A methionine sat in the middle of this site, offering a greasy foothold on a helix otherwise rich in small and polar side chains. It belonged to the target, a DUF4142 domain-containing protein from Chitinophagaceae, and facing it was a 69-residue minibinder.

Target: MKKMKLLFAAASLALVFSACDKDNDNTNDVGVESSNPNDVNFALQASNSNTMEIILGRLAASMATNTGVRTFGQMMVTEHTPAQAQLQTAANNAHLAVSLDSSAAISARTSLMQLSGRAFDSAYITMQVQGHTQTLQLLQTEVAGGASPSLKGYASAQIPVVTEHLRIADSLRRNL

Starting binder: MKTAAEKIEEAIRSFGGNPLNLFLAMLFVALKDPDVKLEDIKKYLKGMPDREREAFEDFFEDFFEERRR

Predicted starting complex, target first:
Amino acid sequence: MKKMKLLFAAASLALVFSACDKDNDNTNDVGVESSNPNDVNFALQASNSNTMEIILGRLAASMATNTGVRTFGQMMVTEHTPAQAQLQTAANNAHLAVSLDSSAAISARTSLMQLSGRAFDSAYITMQVQGHTQTLQLLQTEVAGGASPSLKGYASAQIPVVTEHLRIADSLRRNL
Amino acid sequence: MKTAAEKIEEAIRSFGGNPLNLFLAMLFVALKDPDVKLEDIKKYLKGMPDREREAFEDFFEDFFEERRR
Repeated sequence: MKKMKLLFAAASLALVFSACDKDNDNTNDVGVESSNPNDVNFALQASNSNTMEIILGRLAASMATNTGVRTFGQMMVTEHTPAQAQLQTAANNAHLAVSLDSSAAISARTSLMQLSGRAFDSAYITMQVQGHTQTLQLLQTEVAGGASPSLKGYASAQIPVVTEHLRIADSLRRNL
Repeated sequence: MKTAAEKIEEAIRSFGGNPLNLFLAMLFVALKDPDVKLEDIKKYLKGMPDREREAFEDFFEDFFEERRR
């Protein structure tokens, strides 16, 4: 009689623990993160930004006539390639599928390829200043308003990187 | 045949309305269509913050100057 009452009490307590939301909704600690509309927009726009910087960076590394602009192009490839991989990992943790869409980057590349010399350098670096300005705002918005710890962590880590890119790009634009 | 304004507005819709995409839309149209002039471009830059507007205007002023040669 006593042992059967203990078993019923333990089973009731075990059912309560088994029925708790720990298995269903503990997204932040067990690899299941929640996401919000800001996380969705961030993952898509950050992926497009990284893709743009990689594609156009390769172009500038080969076509730019200003040595600083060529070096900046190579830095975009070197730093945004691993950034894209890190973003994809963070998006996966948030259960967001981020399709790679290169269409805007390819269109920009097609336009830039029609330029040469100072016109190429100026167009490219003008785009870099504006693009990094926008990406910095995007990163800050995700840190402030995102729900996914993985995507917010990615955004937070990229802020100083993108800030330094912007400083260098702005200096290059002023000195062309 | 579309007007310069219609071509520019179509490009803005295709690229998007943020300032980077505005620059790309303007560059795309300016490269593709000889009838698009500097003044057509500058109409779409007037609402931008001064720093960005000046940078875009400087680029397109030089771009169209070189094309007159």

Every structure and outcome here came from computation, and none was confirmed by experiment.

At the start, the binder's helix 2 laid L20, F23 and L24 against that methionine, M127, while L27 and L31 reached the target's S111 to L115 stretch. From helix 4, binder F56 and F59 covered the target's surface between S122 and Q130. Substitutions below always refer to the binder.

The first mutant, L20I, seemed to strongly disfavor predicted complex formation relative to the starting design. Leucine had rested on the target's M127, whereas isoleucine met G131 instead. Branching closer to the backbone may have made the methionine harder to reach in this setting.

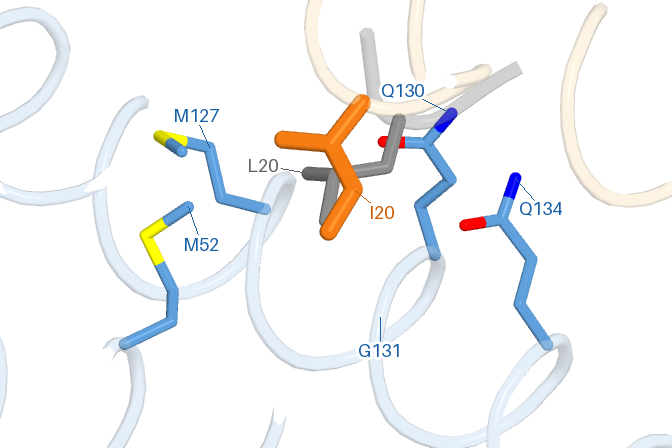
L20I near target M127 and G131, with the old side chain gray, the new one orange and target residues blue. Dashes in these pictures mark polar contacts in a single prediction; the text counts only contacts that most of the models share.

S14K with L20I was a drop, predicted to bind worse than the start. I20 again traded the target's M127 for G131, while K14 on helix 1 only grazed S107. New contacts appeared with the target's M52, Q130 and T133, perhaps explaining why the setback was smaller than with L20I alone.

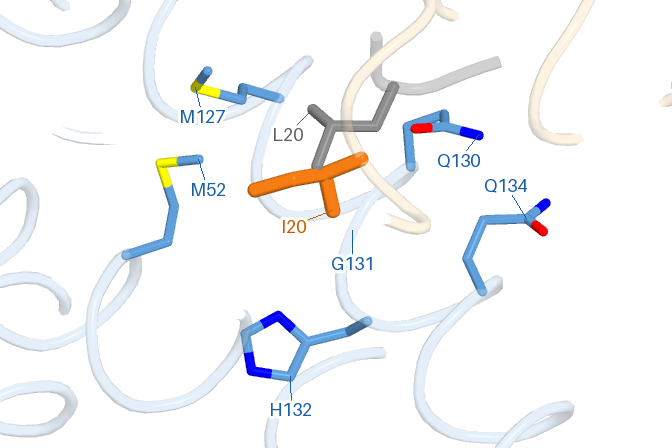
L20I with target M127, G131 and their neighbors.

With F15Y and E66I present, the binder's modelled hold stayed about the same. Tyrosine's hydroxyl turned a faint touch on the target's S107 into a hydrogen bond, while position 66 lost its marginal contact with A119. Neither substitution was kept.

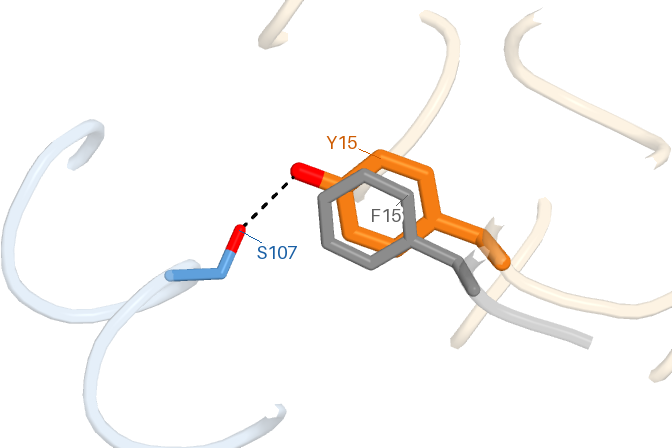
F15Y beside target S107.

Together, N18E, P19N and L20M appeared to disfavor the predicted complex. Binder residue 18 lost its hydrogen bond to the target's Q134, N19 replaced proline's packing against Q130 with a backbone hydrogen bond, and M20 left M127 for Q134. The whole binder shifted, and no single substitution could be blamed.

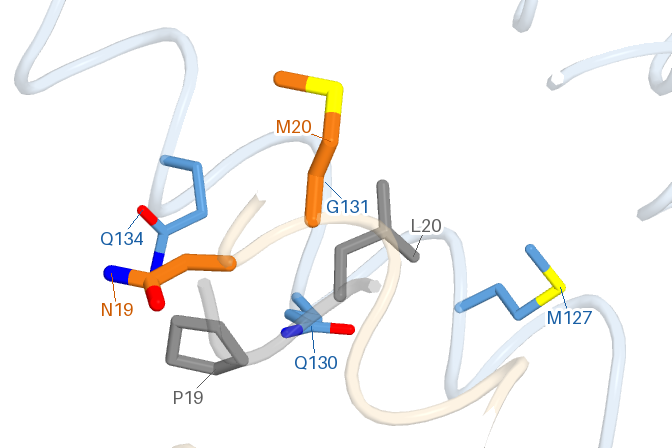
L20M and P19N among target M127, Q130, G131 and Q134.

A55L was a keeper, expected to bind better, and became the running best. Alanine on helix 4 had reached only the target's R173, but leucine also nestled against T126, V129 and Q130. Even polar side chains offer carbon atoms to lean on, and covering them probably outweighed the loss of binder F23's contact with A123 and of R51's salt bridge to D170.

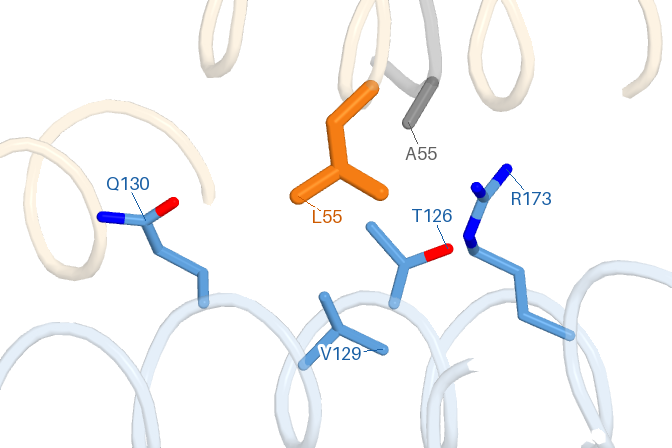
A55L with target T126, V129, Q130 and R173.

Adding F15Y and E52N loosened the computed hold. In the running best, F15 lay against the target's S107, but this time tyrosine found no lasting partner. N52 merely brushed Q130, as glutamate had, and binder L20 lost a backbone hydrogen bond to Q134. The earlier tyrosine hydrogen bond evidently depended on its surroundings.

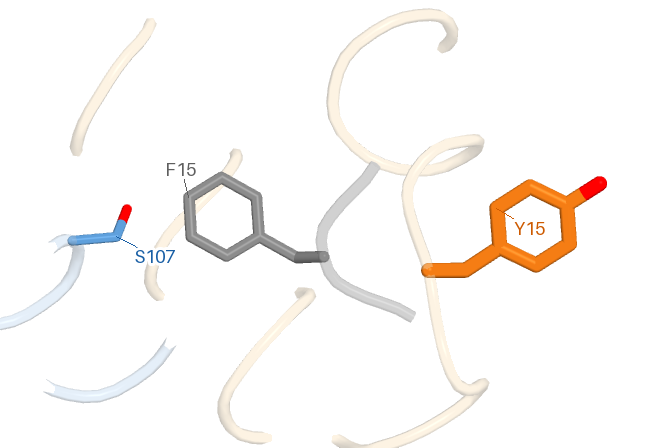
F15Y and target S107.

Relative to the running best, F15E, L55I and D62Y seemed to sharply disfavor complex formation in the prediction. No reliable pose emerged, so the new contacts could not be read. The trio had replaced a ring against the target's S107, the leucine beside V129 and an acid paired with R118, and any of these could have mattered.

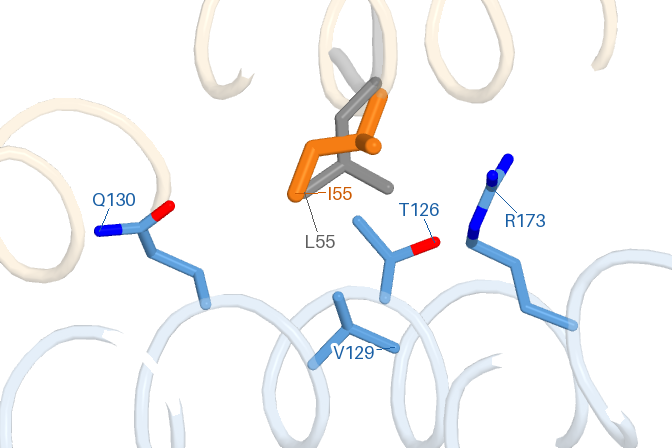
L55I shown with target T126, V129, Q130 and R173.

F28H with L31R earned its place as the running best, with better predicted binding. H28 gave up a faint contact with the target's S111. R31 also left S111 but stayed against Q114 and L115, plausibly because arginine can pack with its stem while keeping its charge in water. Elsewhere, binder F23 regained A123 and E52 hydrogen-bonded to Q130, while L20 let go of Q130 and Q134. The credit belonged to the pair.

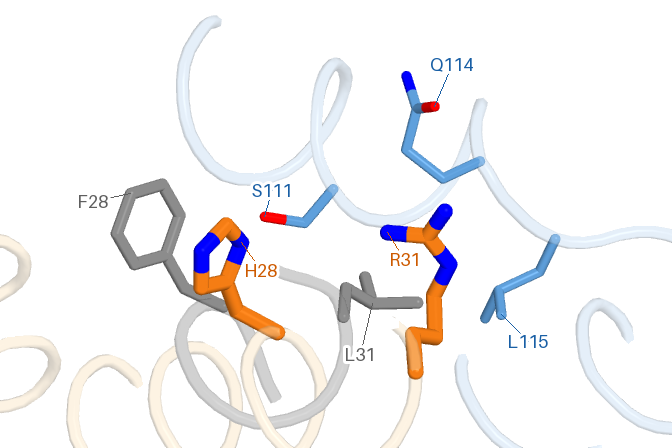
L31R and F28H near target S111, Q114 and L115.

With L20I in this new background, the modelled hold was essentially unchanged, and the running best stood. Isoleucine now kept the target's M127 and added Q130. Its earlier cost had therefore probably come from how it sat in that interface, where it missed the methionine.

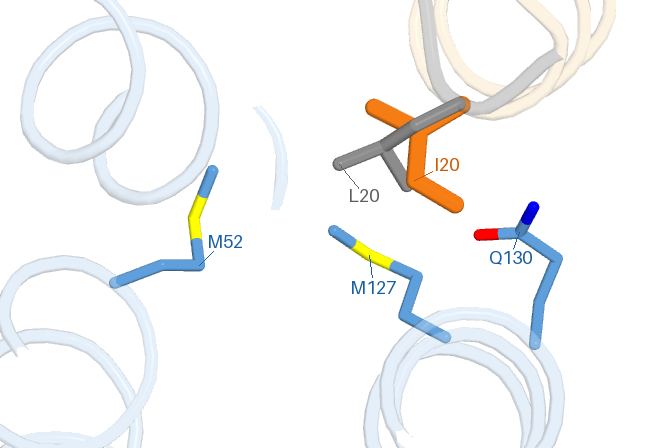
L20I with target M52, M127 and Q130.

F63I seemed to heavily disfavor the predicted complex. Both side chains only skimmed the target's A119, so direct contacts explained little. Binder E66 did stop leaning on R118, hinting that the ring had helped position this end of helix 4.

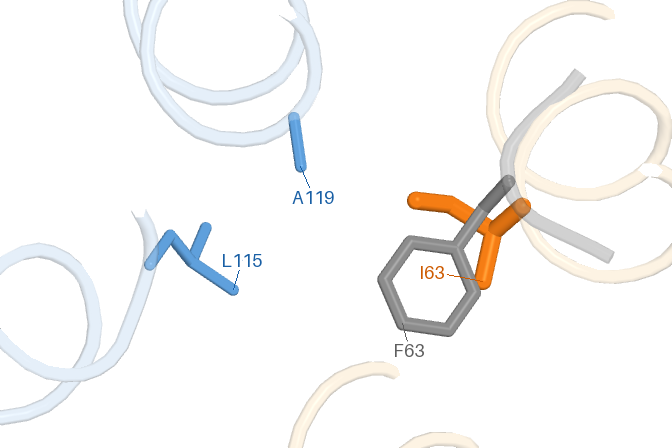
F63I near target L115 and A119.

F60L was a drop, expected to bind far worse. Neither residue made lasting contact with the target, yet binder F23 lost its contact with A123. The ring may have braced the binder's helices from within, though the contacts could not establish that.

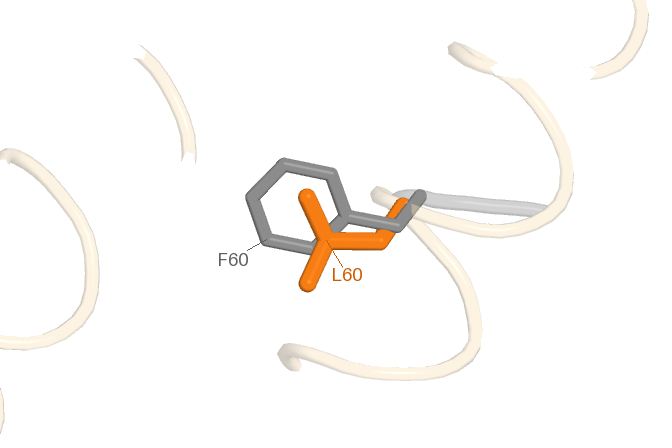
F60L, with no target residue close enough to be drawn.

With L20T, R31H and F63I together, the computed hold loosened greatly. T20 exchanged the target's M127 for a hydrogen bond to Q130, and the shorter H31 kept Q114 but lost L115. I63 settled against A119, while binder E66 again slipped off R118. Since F63I had been very costly alone, the other substitutions' effects remained unclear.

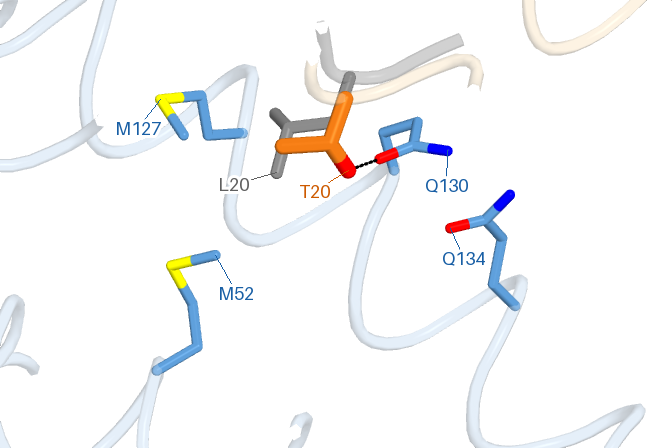
L20T among target M52, M127, Q130 and Q134.

R31L with L55F appeared to weigh heavily against predicted complex formation, and no trustworthy pose was found. Phenylalanine may have been too bulky for the spot beside the target's T126 and V129, but the simultaneous loss of binder R31 left the cause open.

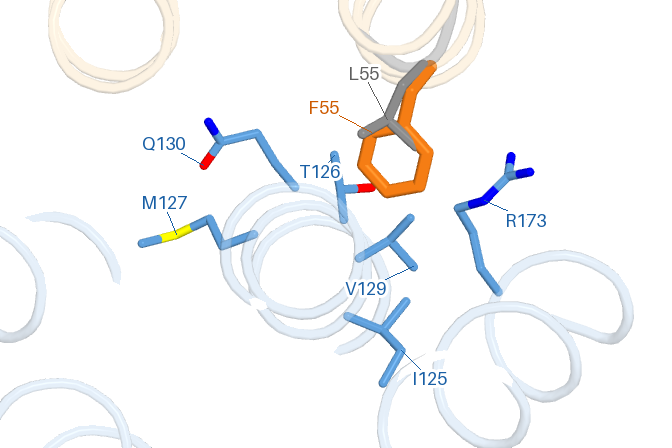
L55F laid onto the earlier design's pose, with target T126, V129, Q130 and R173.

R31Q with E52D was another drop, with weaker predicted binding. Q31 kept the target's L115 but lost Q114, while D52 preserved both the packing and the hydrogen bond at Q130. That pointed toward lost reach at position 31, without proving it.

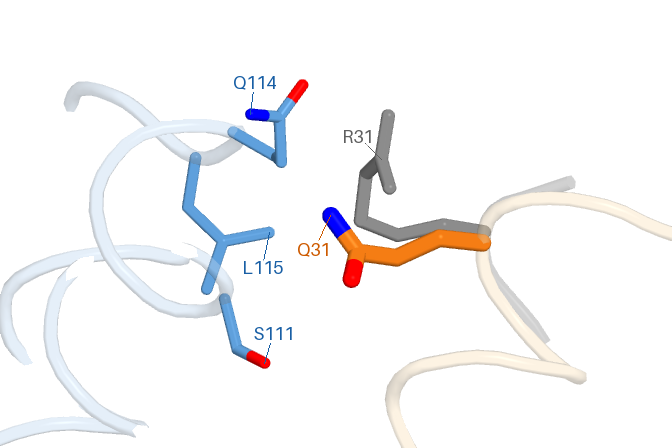
R31Q beside target S111, Q114 and L115.

With L20I, L22M and E52Q, the modelled hold tightened, and all were carried forward. I20 again spanned the target's M127 and Q130, and M22, like leucine, stayed clear of the target. Q52 remained against Q130 without the hydrogen bond, and binder L27 lost L115. L20I alone had been neutral here, so the gain presumably needed one or both companions, for reasons the contacts did not reveal.

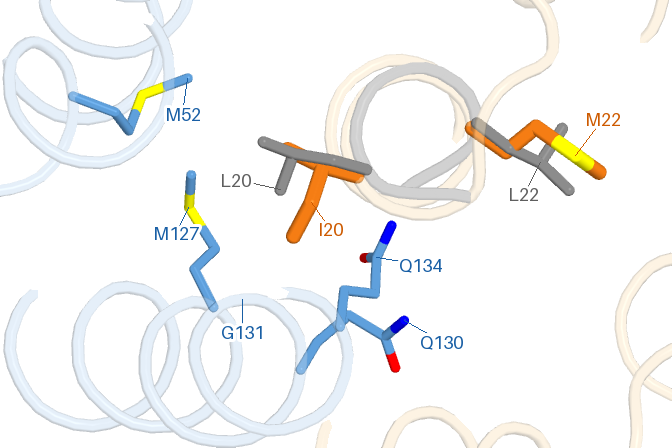
L20I and L22M, with target M127, Q130 and nearby residues.

That mutant was the overall best, combining L20I, L22M, F28H, L31R, E52Q and A55L. It was predicted to bind far better than the start, with a confidently modelled interface.

Final binder: MKTAAEKIEEAIRSFGGNPINMFLAMLHVARKDPDVKLEDIKKYLKGMPDRQRELFEDFFEDFFEERRR

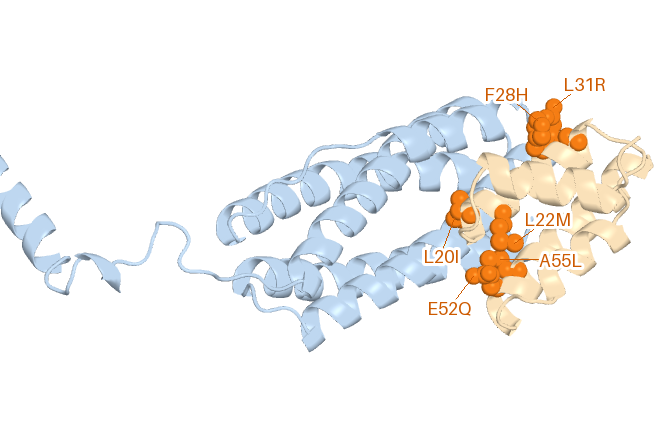
The final complex, with the target pale blue, the binder pale orange and side chains that differ from the start as orange spheres.

For this target, the predictions favored a hydrophobic center: binder I20 or L20, F23 and L24 over the target's M127, with F56 and F59 around T126. Leucine at binder position 55, against T126, V129, Q130 and R173, gave the clearest single gain. The rim suited long polar or charged side chains. Binder R31 lay along Q114 and L115 and hydrogen-bonded to the Q114 backbone, Q52 leaned on Q130, and acids met the target's arginines, D58 with R173 and both D62 and E66 with R118.

The predictions argued against shrinking binder F60 or F63, however little they touched the target, and against position 20 side chains that abandoned M127. Isoleucine or phenylalanine at 55 and shorter replacements for R31 also fared poorly, although these were only tried alongside other substitutions.